The target is serine acetyltransferase from Pseudomonas viridiflava.

Target sequence: METLSTLVHRTLRHYDQEAFLYVKNLVTSALLECCSVEEFKELQQTDSVNCIAEKSYEDLLVFSQKDPAAGGDPLYIAKNYTSYAAVLHYRVAHWVHMNHRPNACHSAAQSLAASISRRGKMLSGAEIDFRSRIGSRFVIDHCVGTVIGKTTVIGND

Starting minibinder sequence: SNGRPYTPEEREALAILRNALTWYERYLARLAADGVAPSDPIAVDTREQIADTRAAIRQVENA

Structure prediction before any mutation:
């Protein structure tokens, strides 16, 4: 007789709820590190953590599909891959750049986005400009020393 | 369901499966919005996952 835990695990090949919640933690951590209390409250009003986490999780799934060494384990990658940290911080910073308009003041959002991008560079060694336009399901392999400039456009996948 | 209360283990499994189903359905919609063809392996696999997840939910509900 198969256990319910075994049924769930065997059924869910690409969705890992623990990994998704961990991605939400990473997004929240990046925001909390870089936001004032008031900025974070404003961001929560826009469902920003969920929106960013969903897009970041799509990236994570492609990381897991393309890296057989991780054994297809998205949680391991989310915890341990600096290349994923680089992409995640880009997603947070870019979302803030495009969507955070607290008093129609774009410069405050740009300053926050720059702070988040700097945190990503410190954690990963990769410099992904928050103004670059990178489509869904983005993966980088060797991130230290990578530079993606502000005018860069990368499509989906 | 046969009308009995679910065990804690059954409730947990259903919560996980139902959350996953919602996520897969949203993911399929995003793939379509991004212009991914219905025949693309990612879209095919996502639809198979939706079907498998629904079947698993039915299996737990009928236990």

All structures and binding outcomes here are computational estimates, and none has been measured.

## Step 1: W23F

W23F, in the binder's first helix, scores above the starting design and is kept. Trp23 rests against the target's Tyr15, Tyr57 and Leu61, and Phe23 keeps the same partners. The smaller, purely nonpolar ring may fit this largely aromatic patch more comfortably, though the contacts alone do not explain the gain.

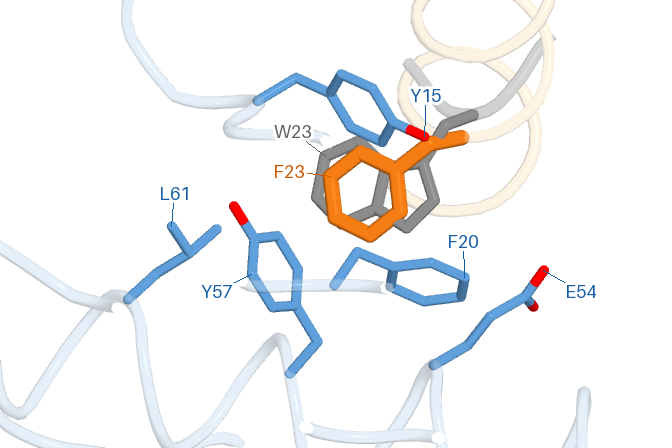
W23F, with the old side chain in gray, the new one in orange, and target residues Tyr15, Phe20, Glu54, Tyr57 and Leu61 in blue. Throughout, dashed lines are the polar contacts of just the one model drawn; the description keeps to bonds found in a majority of the models.

## Step 2: Q49E

In the second helix, Q49E scores about level with the best design so far and is not carried forward. Gln49 hydrogen-bonds to the target backbone at Thr11 and Arg13. Glu49 stays against Arg13 but gives up those bonds for one to His14. Elsewhere, the binder's Phe23 gains contact with target Glu58, while its Tyr24 loses target Leu12. These exchanges may roughly cancel.

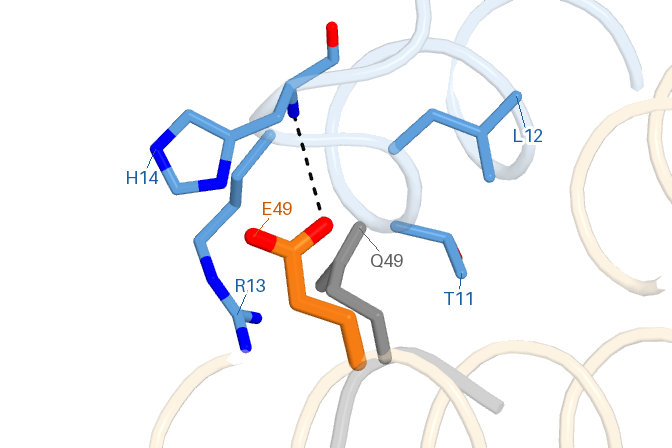
Q49E beside target residues Thr11, Leu12, Arg13 and His14.

## Step 3: D34Y

D34Y, at the end of the first helix, is computed to be neutral, so the binder keeps Asp34. The aspartate forms a hydrogen bond with the target's Ser136 and a salt bridge with Arg137. Tyrosine loses both and lies against target Gly135 and Asn156, while the binder's Ile42 meets Arg137. Either the new packing compensates or the polar links contribute little.

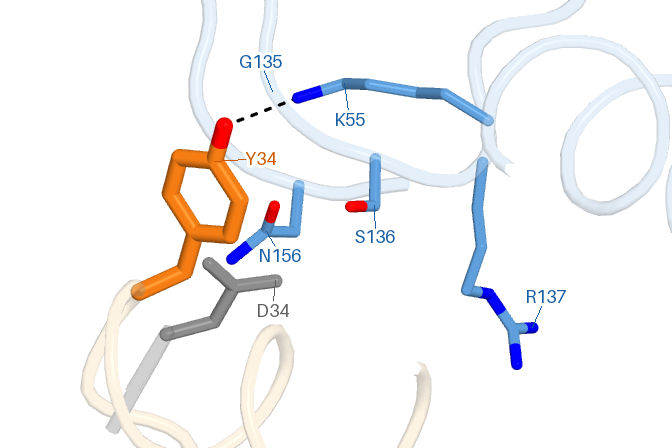
D34Y with target residues Gly135, Ser136, Arg137 and Asn156.

## Step 4: E9R/L31F/Q49I

The combination E9R/L31F/Q49I scores below the best design so far and is dropped. In the first helix, Glu9 and Leu31 only graze the target's Leu4 and Arg137, respectively, whereas the binder's Gln49 makes hydrogen bonds that an isoleucine side chain cannot. Losing these is a plausible cost, but the variant cannot be placed reliably on the target, and no substitution is tested alone.

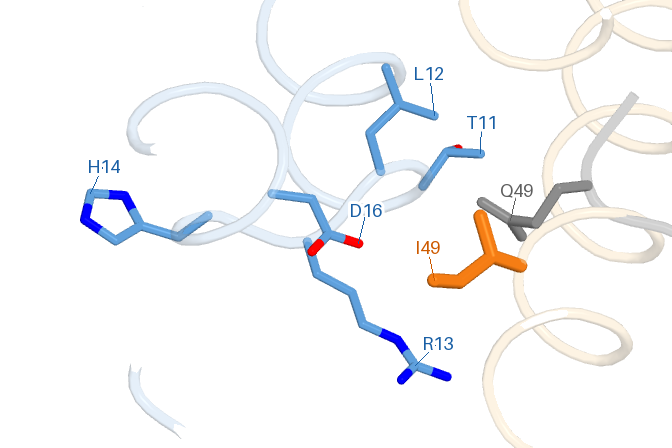
Q49I near target residues Thr11, Leu12, Arg13 and His14.

## Step 5: A13Q/A20Q

A13Q/A20Q is computed to be strongly unfavorable and is discarded. Both alanines face the target from the first helix, Ala13 against its Leu4 and Ala20 against its Leu12 and Tyr15. Longer, polar glutamines probably crowd these close, mostly nonpolar contacts. The prediction yields no dependable bound arrangement, so it is unclear whether one or both are responsible.

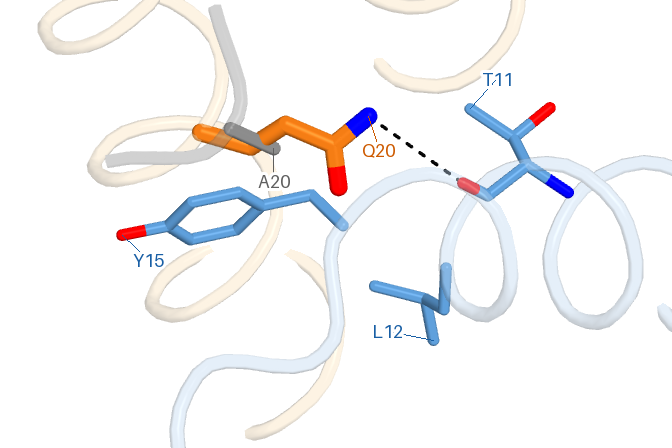
A20Q with the target's Thr11, Leu12 and Tyr15.

## Step 6: E10V/L17I/R30V

With E10V/L17I/R30V, all in the first helix, the binder scores far below the best design so far, and none of the three is kept. Beforehand, Glu10 touches target Leu4, Leu17 sits against target Val8 and Leu12, and Arg30 forms salt bridges with target Glu54 and Glu58. The new contacts are unknown because the variant's placement is uncertain. Valine cannot replace those salt bridges, and all three new residues are beta-branched, which tends to suit helices less well. Either effect could contribute.

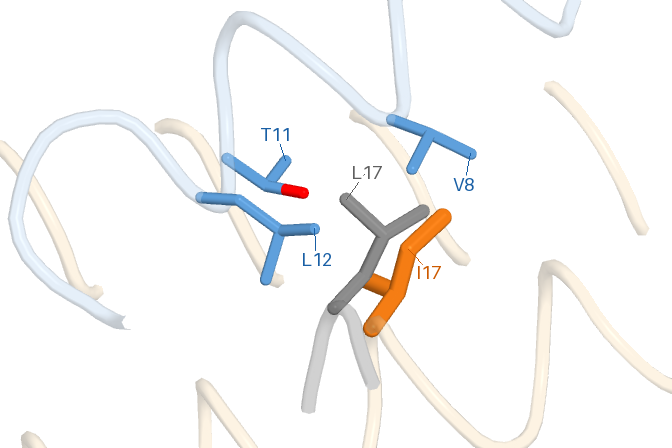
L17I alongside target residues Val8, Thr11 and Leu12.

## Step 7: Y27R

Y27R, in the first helix, is computed to be favorable and joins W23F. Tyr27 leans on the target's Glu58 and Arg137, whereas Arg27 forms a salt bridge with Glu58. A positive charge likely suits this acidic face of the target helix better than an aromatic ring. Among other shifts, the binder's Phe23 reaches target Phe20, and its Asp34 loses the polar links to target Ser136 and Arg137, which again appear dispensable.

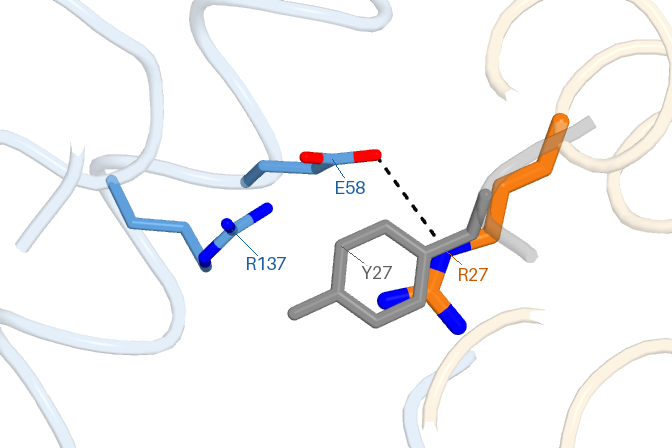
Y27R with the target's Glu58 and Arg137.

## Step 8: A15S/N19D/A20G

A15S/N19D/A20G, in the middle of the first helix, scores above the best design so far, and all three substitutions are carried forward. Ser15, like Ala15, only brushes the target's Gln17, and Asp19 preserves the hydrogen bond that Asn19 makes to it. Gly20 gives up most of the alanine's contact with target Leu12 and Tyr15. Meanwhile, the binder's Leu17 gains target Thr11 and its Gln59 leaves target Leu7. Removing a methyl group may let the helix settle differently, but the gain belongs to the set as a whole.

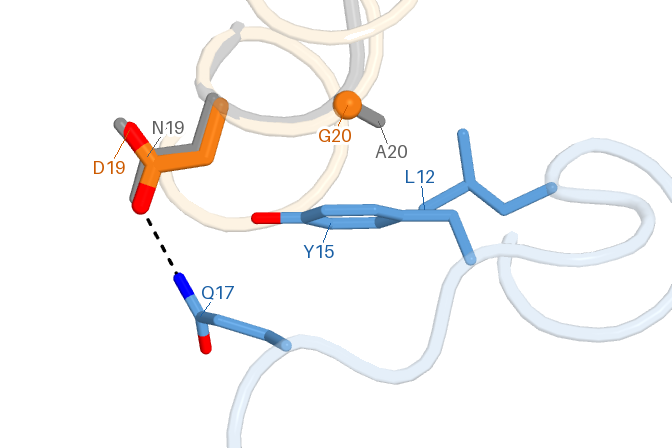
N19D and A20G near target residues Leu12, Tyr15 and Gln17.

## Step 9: L31N

L31N makes no appreciable difference to the computed outcome, and Leu31 stays. At this position late in the binder's first helix, neither leucine nor asparagine keeps a consistent contact with the target. That probably explains why a switch from nonpolar to polar is tolerated.

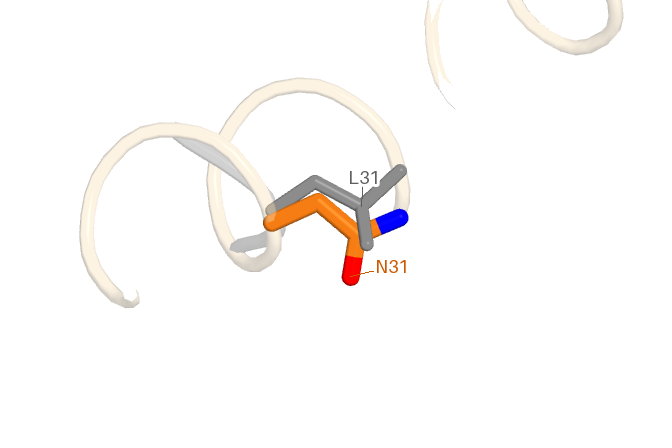
L31N, with no target residue close enough to be drawn.

## Step 10: Y24L/Q49E

Y24L/Q49E, one substitution in each helix, is computed to be favorable, and both are kept. Tyr24 lies against the target's Leu12 and Tyr15 and hydrogen-bonds to the Arg13 backbone, while Leu24 hardly reaches Leu12. Where Gln49 engages only target Arg13, Glu49 runs along the loop from Leu12 to His14, hydrogen-bonding to the backbone of Arg13 and His14 and to the His14 side chain. New packing also appears elsewhere, including binder Thr53 against target Leu12.

Q49E alone is neutral in step 2, so removing the bulky tyrosine may give glutamate access to the loop. However, Y24L is not tested alone, and other substitutions have accumulated in between.

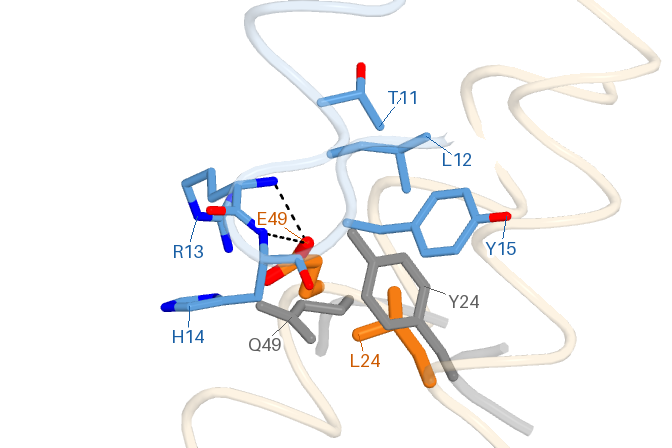
Y24L and Q49E beside the target stretch from Thr11 to Tyr15.

## Step 11: E49N

On its own, E49N scores below the best design so far, so the binder retains Glu49. Asn49 still touches the target's Arg13 and bonds to the Thr11 backbone, but it loses the glutamate's hydrogen bonds to Arg13 and His14. A new bond from binder Asp45 to His14 apparently does not make up for them. The shorter, neutral side chain seems to lack the reach or charge to hold this loop as glutamate does.

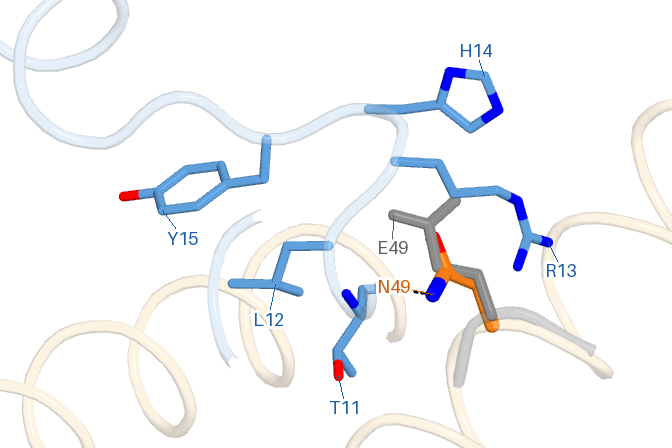
E49N with target residues Thr11, Leu12, Arg13, His14 and Tyr15.

## Step 12: S15H

S15H scores about the same as the best design so far and is not adopted. Serine and histidine both make only glancing contact with the target's Gln17. This first-helix position appears to lie at the rim of the interface, where a larger side chain finds room but nothing useful to hold.

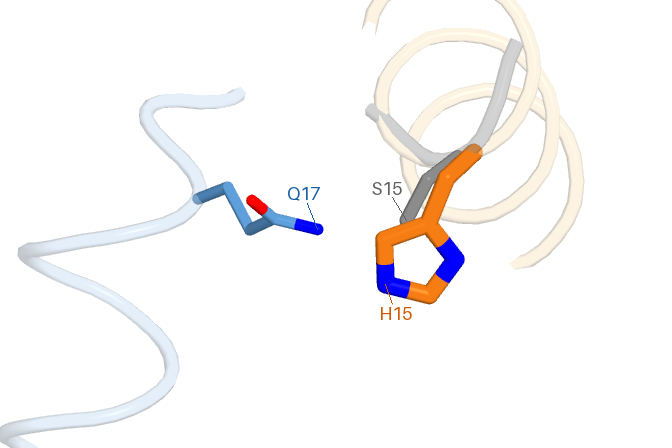
S15H near the target's Gln17.

## Step 13: E10K/F23L/R26E

E10K/F23L/R26E, along the first helix, is computed to be highly unfavorable and is rejected. Arg26 forms salt bridges with the target's Asp47 and Glu54; Glu26 loses both and puts a negative charge next to Glu54. Lys10 retains little of Glu10's contact with target Leu4, while Leu23 keeps all of Phe23's partners. The hydrogen bond from binder Asp19 to target Gln17 also disappears. Charge reversal against the acidic patch is the likeliest cause, although the other substitutions may share the cost.

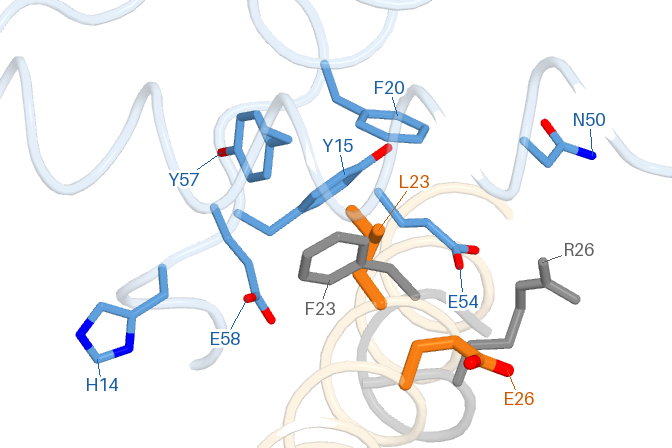
F23L and R26E with target residues including Tyr15, Phe20, Glu54 and Tyr57.

## Step 14: T53S

The second-helix substitution T53S is computed to be neutral, leaving Thr53 in place. Threonine rests on the target's Leu12, whereas serine, a methyl group smaller, only skims Thr11 and Leu12. This small packing contact therefore seems to add little to predicted binding.

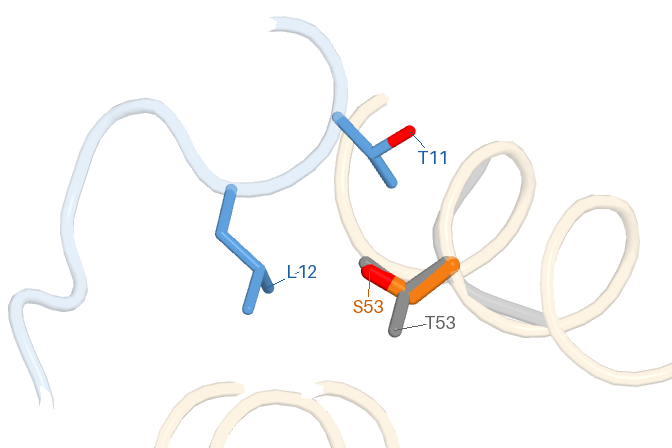
T53S beside target residues Thr11 and Leu12.

## Step 15: S15N

S15N scores on a par with the best design so far, and the binder keeps Ser15. Asparagine could form hydrogen bonds, but like serine it stays at the fringe of the target's Gln17. Together with the histidine result, this suggests that the position has little preference among these polar side chains.

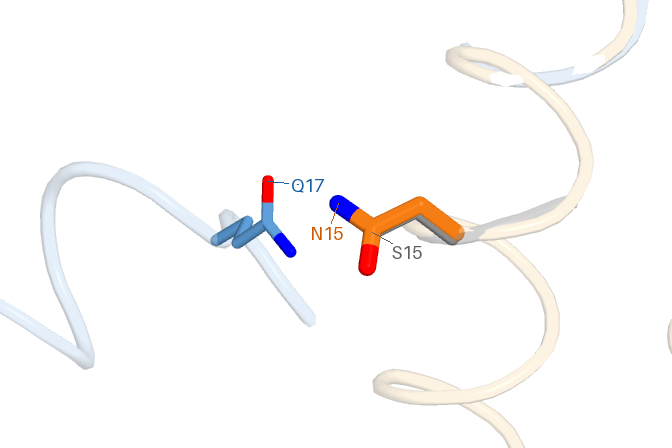
S15N with target residue Gln17.

## Step 16: G20A/E49Q

G20A/E49Q restores two starting residues and scores far below the best design so far, so it is not kept. Ala20 presses on the target's Leu12 and Tyr15, which Gly20 scarcely meets. Gln49 keeps contact with target His14 but makes none of the glutamate's hydrogen bonds to the loop. The binder's Thr53 also leaves Leu12, and its Gln59 returns to target Leu7. The added methyl group may shift the binder just as the amide loosens its hold on the loop. This reading agrees with steps 8 and 11, but the two effects are not separated here.

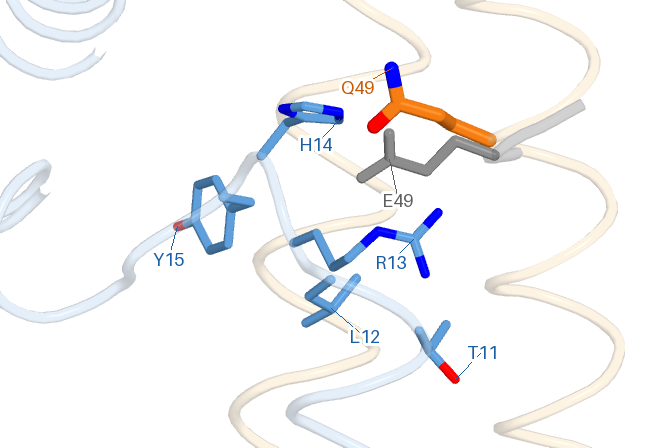
E49Q alongside the target stretch from Thr11 to Tyr15.

## The resulting design

The best design overall comes from step 10 and carries A15S/N19D/A20G/W23F/Y24L/Y27R/Q49E. It scores far above the starting design, and its interface is predicted with confidence.

Final sequence: SNGRPYTPEEREALSILRDGLTFLERRLARLAADGVAPSDPIAVDTREEIADTRAAIRQVENA

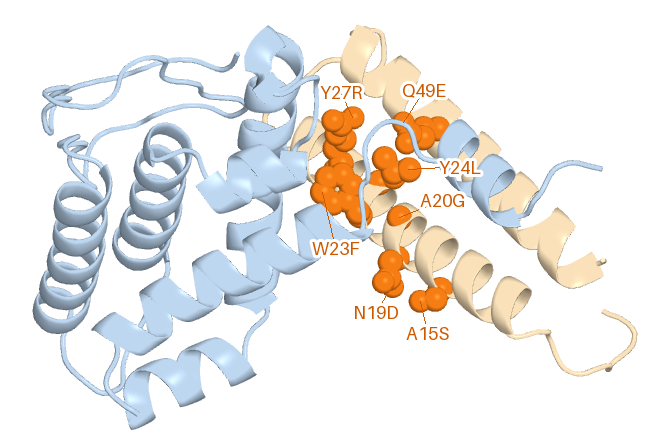
The whole final complex, with the target in pale blue, the binder in pale orange, and side chains that differ from the start as orange spheres.

## What this target wants from a binder

The predictions favor positive charge facing the target's Asp47, Glu54 and Glu58, supplied by arginines at binder positions 26, 27 and 30. Beside them, position 23 does better with phenylalanine than tryptophan, lying among target Tyr15, Phe20 and Tyr57. The binder's nonpolar Ala13, Ile16, Leu17 and Ala56 cover the target surface formed by Leu4, Leu7, Val8, Thr11 and Leu12.

At the target loop from Leu12 to His14, the favored arrangement is a hydrogen-bonding glutamate at binder position 49, accompanied by Gly20 and Leu24, while the binder's Asp45 and Asp52 pair with target Arg13. Binder positions 15, 31, 34 and 53 tolerate the single substitutions tried.

The predictions argue against shortening the binder's Glu49 to asparagine. On the less direct evidence of combined substitutions, they also disfavor negative charge at binder position 26, long polar side chains at 13 and 20, and beta-branched replacements at 10, 17 and 30.